# Tuning a minibinder against the ferric uptake regulation protein

The target is the ferric uptake regulation protein from Betaproteobacteria, a member of a family of iron-responsive transcription regulators. The binder, a 67-residue miniprotein, sits against a helix, the loop leading into it, and neighbouring loops.

Target sequence: MRPAPMDARERDSRDPALSATGLRLTQPRLRILEIFRDSPVRHLSAEDVHRRALELGLDIGLPTVYRVLGQFEQARLLLRSQLEGLRAVYELNPGDHHDHLVCVRCGRVEEFADAQIEARQEAVARQRGFELQHHRLALFGLCADCARLPREGGPQD

Starting binder: SRFRSYIRKMTREELRELVRRYLRRGARVKVRRLRNSILILVFMRGRLYMLAAIERDGSVEVVEFPQ

Computed backbone of the complex, before any changes:
């Protein structure tokens, strides 16, 4: 009877640092960001980015472009859009709030963005076979000031 | 050869001073919190001027884009 040696992969999978994710700056990532920033066209496909990289003399292959675009989308540096049957296109995410809270009583509008809601929206779409491109979300209710007011009453008769 | 942006390392204090200089110029600063890092983005008139990544180990990498 001999105990099997522990697989180095098993040790690595238990290390919390190896299970974590982040976005580190690298030369390919920098160059791809520059392509988006300097492009006269706001929406670029992966093939567009790769073509521009080749025109600029960069040694960046198409698989690297796909990987970086996916990483940038996950980090919300880029927004991805795809219509059925067409290539996905990407654009810089300006970081503006896209979602709204609307008070139905006074009409107050507040902008918000919540990464957990966005992640859940992506998961729901993926579970149903959709590739989520973007969303519009408005939540309707009462603002804090209106929620404190007494219920407006009138004769119910 | 036409790229003028470089990845630079700096301290957190140097980053704060850099961001402060952008803020005095009317920049908008956005923060993206990732699992292992914090991204700081600086925009002026809708265009990206700076991206910084702060890792959990405290290292800071910054790129500034030309005007």

Every structure and effect on binding here comes from computational prediction, with nothing measured. Each step is compared with the parent sequence, meaning the best design so far.

## 1. I7N

I7N is predicted to impair binding and is dropped. Binder Ile7, in a loop, rests against target Leu25, Thr26 and Leu30, while the asparagine variant has no reliable placement. A polar amide probably suits this leucine-rich patch poorly.

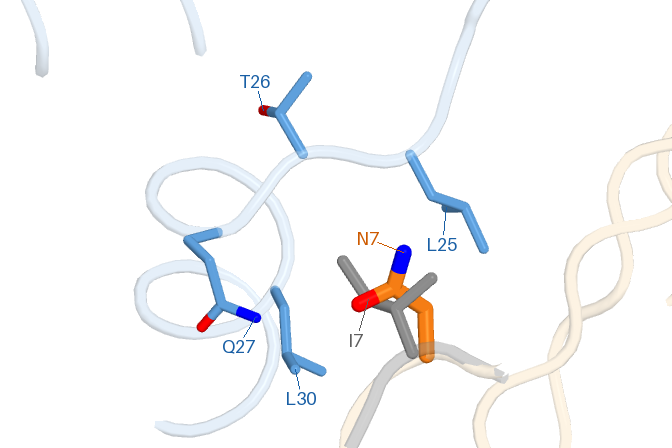
I7N beside target Leu25, Thr26, Gln27 and Leu30, with the old side chain gray, the new one orange and target residues blue. Each close-up shows one of several predicted models, with close polar atoms joined by dashes; the text goes by what most predictions agree on, which may be fewer bonds.

## 2. S37H

Computed binding goes down with S37H, so serine stays. Ser37, on the binder's second strand, hydrogen-bonds to the backbone of target Leu23. Histidine leaves the binding mode uncertain, perhaps because its ring cannot fit so close to the target loop.

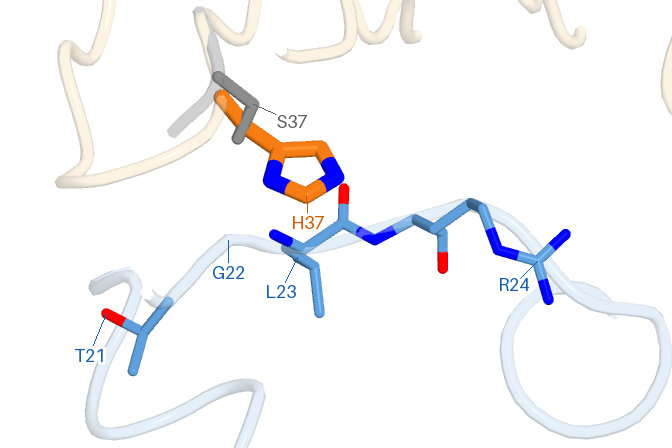
S37H beside target Thr21, Gly22, Leu23 and Arg24.

## 3. E55S

E55S leaves predicted affinity about the same and is not kept. Glu55, on the binder's third strand, only grazes target Leu23 and Arg24, and serine makes no lasting contact. The glutamate apparently contributes little.

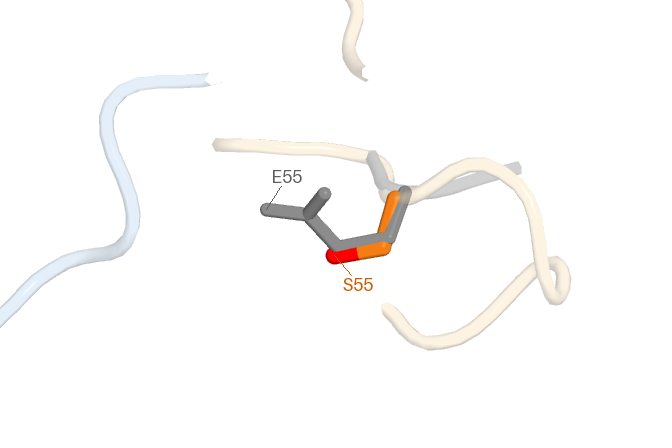
E55S, with no target residue close enough to draw.

## 4. R47K and P66R

Together, R47K and P66R make little difference to computed binding, and neither is retained. At binder position 47, lysine stays against the like-charged target Arg37 but loses arginine's salt bridge to target Asp38. Binder residue 66 hydrogen-bonds to Arg37 through its backbone, a bond that survives the side-chain swap.

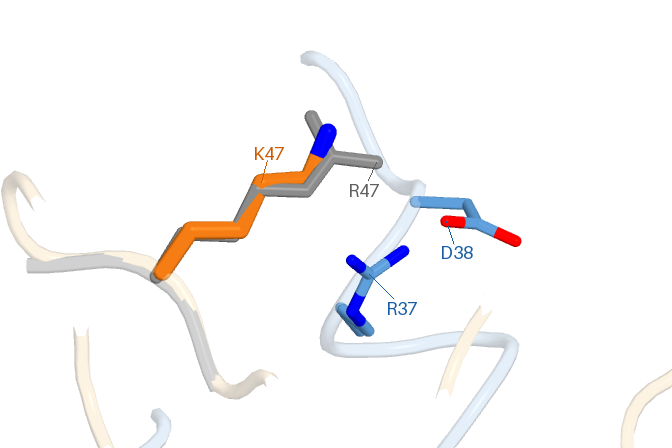
R47K beside target Arg37 and Asp38.

## 5. L41F and E55T

The variant with L41F and E55T is expected to be a weaker binder and is discarded. In the parent sequence, second-strand Leu41 contacts target Leu77, but the variant cannot be placed with confidence. Phenylalanine may crowd that contact, although threonine's effect cannot be separated out.

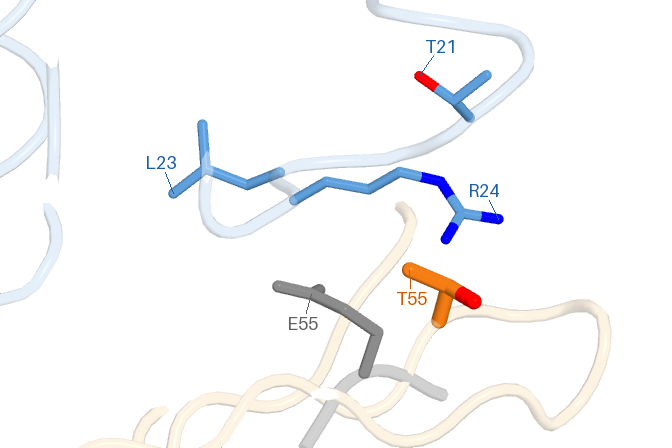
E55T beside target Thr21, Leu23 and Arg24.

## 6. Y49F

Y49F is predicted to be roughly neutral, so tyrosine remains. Either ring on the binder's third strand just brushes target Arg37. The binder shifts and its Arg47 gains a hydrogen bond to the Arg37 backbone, with no evident benefit.

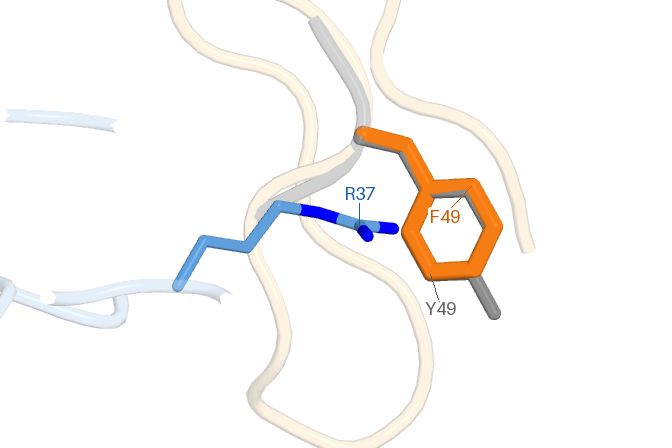
Y49F beside target Arg37.

## 7. S59T

Computed binding holds steady with S59T, which is not adopted. Neither side chain at this fourth-strand binder position consistently reaches the target, so the extra methyl group probably has nothing to engage.

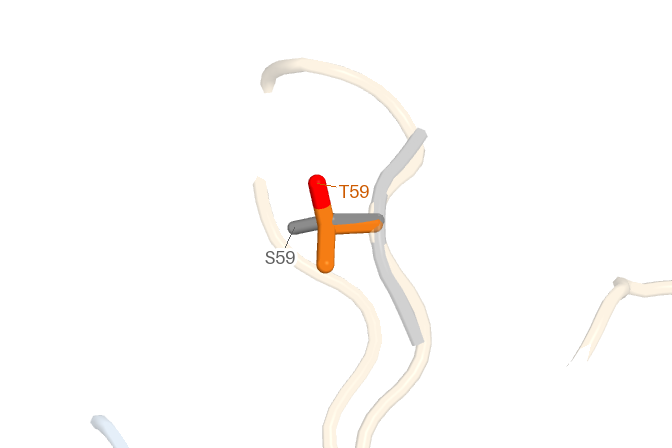
S59T, with no target residue near enough to show.

## 8. E55Q

E55Q is expected to enhance affinity greatly and joins the parent sequence. Where glutamate hardly made contact, binder Gln55 hydrogen-bonds to the backbone of target Leu23 and lies against Arg24. Elsewhere, binder Phe3 and Leu34 lose contact with target Glu34 and Leu23, respectively.

Glutamine's amide can donate a hydrogen bond, which a charged carboxylate cannot. Serine also removed the charge in step 3 without helping, so the gain probably needs a donor with enough reach.

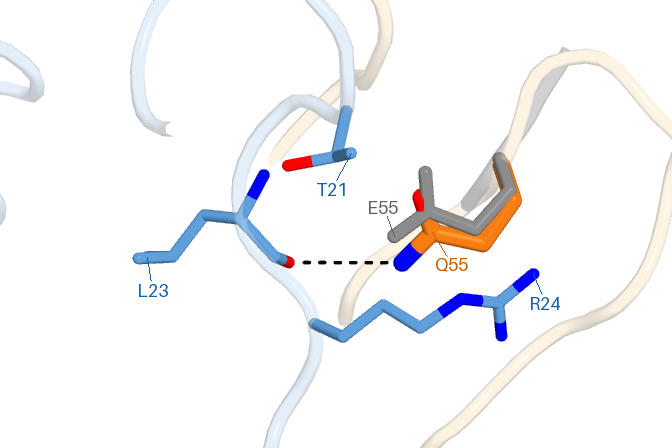
E55Q beside target Thr21, Leu23 and Arg24.

## 9. Y6H

Y6H has no appreciable effect on predicted binding and is set aside. In this binder loop, tyrosine and histidine both merely skim target Leu30, which may explain why either ring serves.

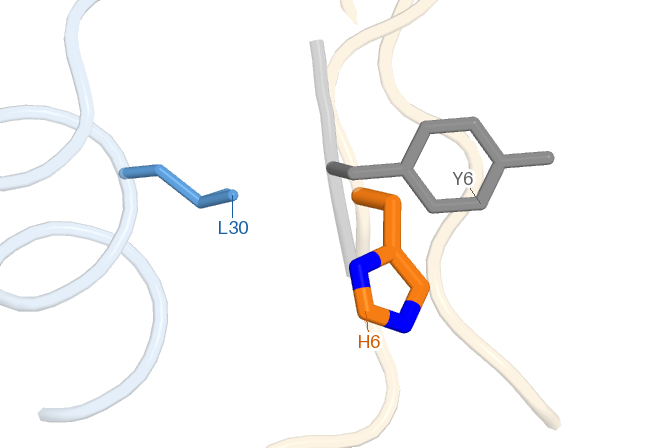
Y6H beside target Leu30.

## 10. L23F and F43H

Combining L23F and F43H is predicted to impair binding severely, and both are dropped. Binder Phe43, on the second strand, sits against target Pro94, while the binder's own Leu23 lies in a helix without steady target contact. The variant has no dependable pose. Histidine may pack less well on proline, or the larger helix residue may disturb the fold.

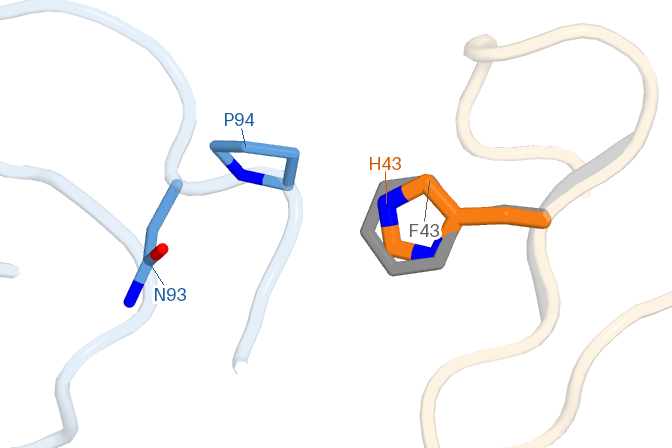
F43H beside target Asn93 and Pro94.

## 11. K30Y

Expected affinity is essentially unchanged by K30Y, so the parent sequence stands. Lys30, on the binder's first strand, touches target Gly95. Tyrosine keeps that contact, packs against target Pro94 and hydrogen-bonds to its backbone. Extra contacts evidently need not improve a prediction.

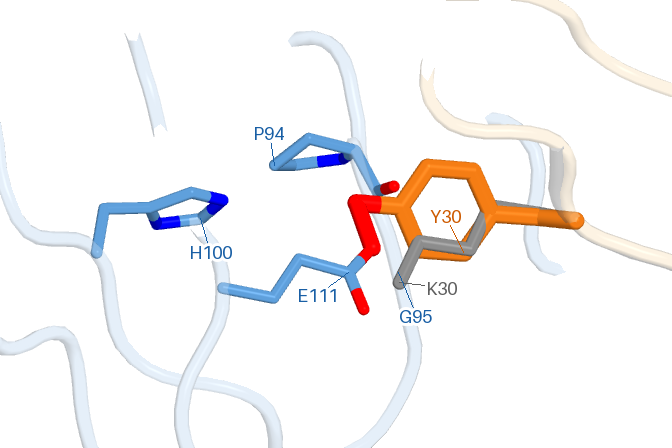
K30Y beside target Pro94, Gly95, His100 and Glu111.

## 12. L34E and R35A

Computed binding goes down sharply with L34E and R35A, and neither is kept. In this binder loop, residue 34 still meets target Ala75, but residue 35 loses its contact with target Ser19. Placing a carboxylate against a nonpolar side chain could be costly, as could removing the arginine.

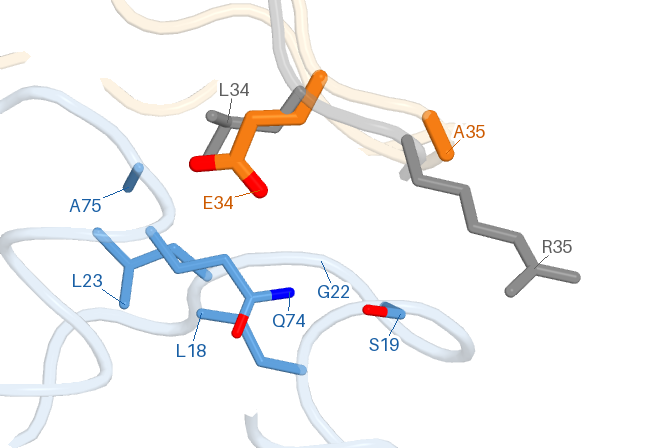
L34E and R35A near target Ser19, Gly22, Leu23 and Ala75.

## 13. F65E

F65E is expected to reduce affinity greatly and is discarded. Phe65, on the binder's fourth strand, lies across Leu30, Leu33, Glu34 and Arg37 of the target helix. With glutamate, no convincing pose emerges. The likely cause is lost nonpolar packing, possibly compounded by repulsion from Glu34.

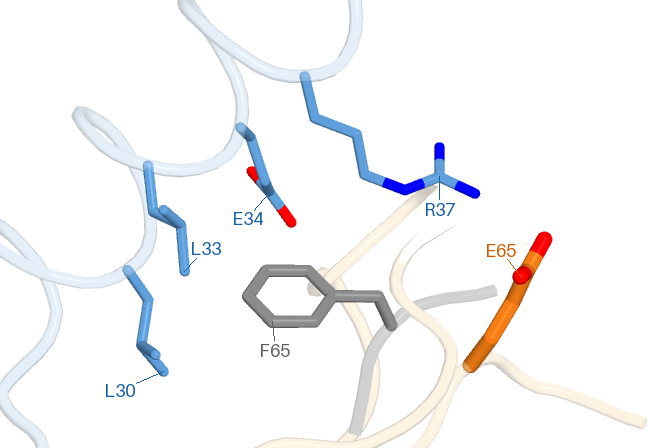
F65E beside target Leu30, Leu33, Glu34 and Arg37.

## 14. L48V

The L48V variant is expected to be a weaker binder, so leucine stays on the third strand. Valine keeps the backbone hydrogen bond to target Arg37 and adds packing there. Binder Asn36 loses its packing against target Thr21, and binder Arg47 its salt bridge to Asp38. That bridge also vanished in step 4 without penalty, so the contacts offer no clear explanation.

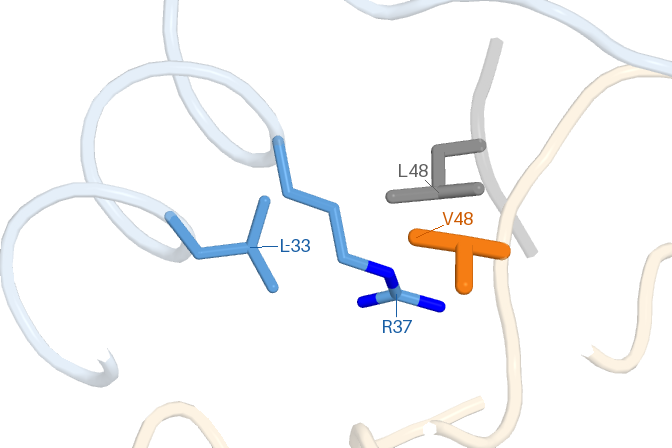
L48V beside target Leu33 and Arg37.

## 15. A27E and E61I

With A27E and E61I, computed binding falls steeply, and both are dropped. Binder Glu61, on the fourth strand, forms a salt bridge with target Arg24, rests on Leu25 and hydrogen-bonds to its backbone. Binder Ala27, in a loop, has no persistent contact. The variant cannot be positioned reliably. Isoleucine's inability to make those polar bonds is the likelier cause, though neither mutation is tested alone.

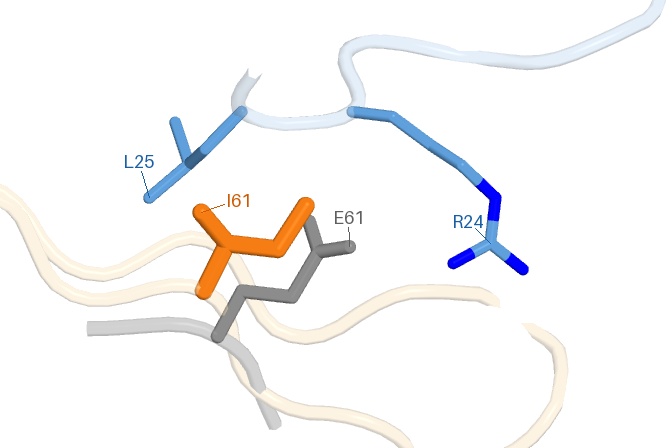
E61I beside target Arg24 and Leu25.

## 16. K30R and N36A

K30R with N36A is predicted to improve binding, and both enter the parent sequence. Binder Arg30 keeps the contact with target Gly95 and adds a salt bridge to Asp96. Binder Ala36 still touches target Thr21 but gives up asparagine's hydrogen bonds to the Ser19 and Ala20 backbone. Arginine's longer charged side chain may help, but the credit belongs to the pair.

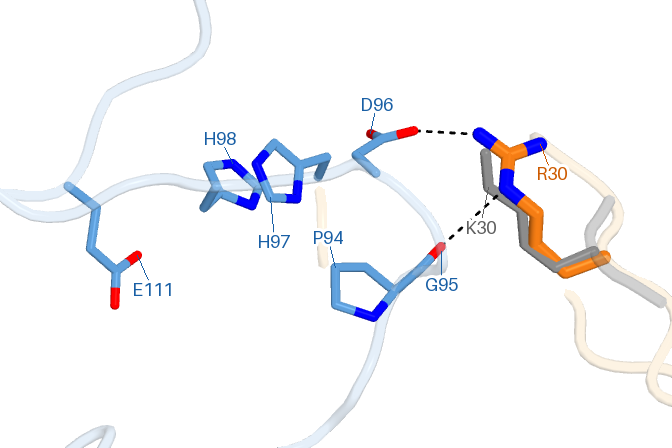
K30R near target Pro94, Gly95 and Asp96.

## 17. L41Q and F43W

Together, L41Q and F43W are expected to enhance affinity and are carried forward. Like their predecessors, binder Gln41 contacts target Leu77, and Trp43 contacts target Asn93 and Pro94. Binder Arg30 now reaches Pro94 and hydrogen-bonds to the Asn93 backbone, while binder Arg47 loses its packing on Arg37 and its bridge to Asp38. The broader indole may cover the target loop better, though glutamine could also contribute.

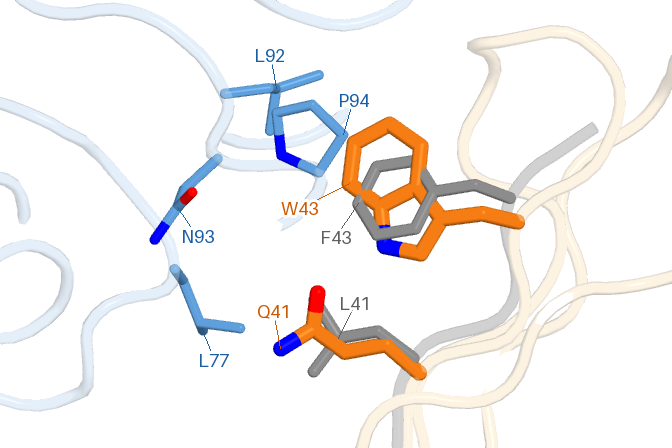
L41Q and F43W beside target Leu77, Leu92, Asn93 and Pro94.

## The final design and what this target wants

The best design carries K30R, N36A, L41Q, F43W and E55Q. Its interface is modelled with confidence, and it is predicted to bind far better than the starting binder.

Final sequence: SRFRSYIRKMTREELRELVRRYLRRGARVRVRRLRASILIQVWMRGRLYMLAAIQRDGSVEVVEFPQ

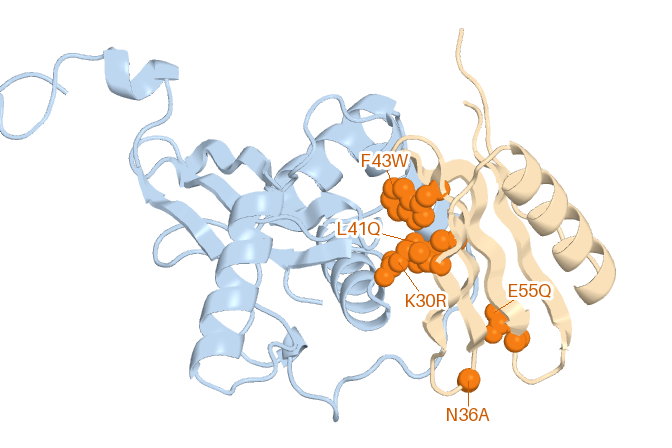
The final complex, with the target pale blue, the binder pale orange and mutated side chains as orange spheres.

Along the target helix and adjoining Leu25, the predictions favor hydrophobic binder residues, particularly Ile7 and Phe65. At the target's Leu23 to Leu25 loop, they favor polar side chains that reach the backbone: a small Ser37, an acidic Glu61 beside target Arg24, and Gln55, the clearest single gain. Near target Asn93 to Asp96, they favor a long cationic Arg30 and a large aromatic Trp43, though these arrived together with Ala36 and Gln41, respectively.

The predictions argue against polar replacements for binder Ile7 or Phe65, a bulky ring at 37, and valine at 48. Paired mutations also cast doubt on glutamate at 34, phenylalanine at 41, histidine at 43 and isoleucine at 61. Conservative changes at the binder's peripheral positions 6, 49 and 59 leave computed binding about where it was.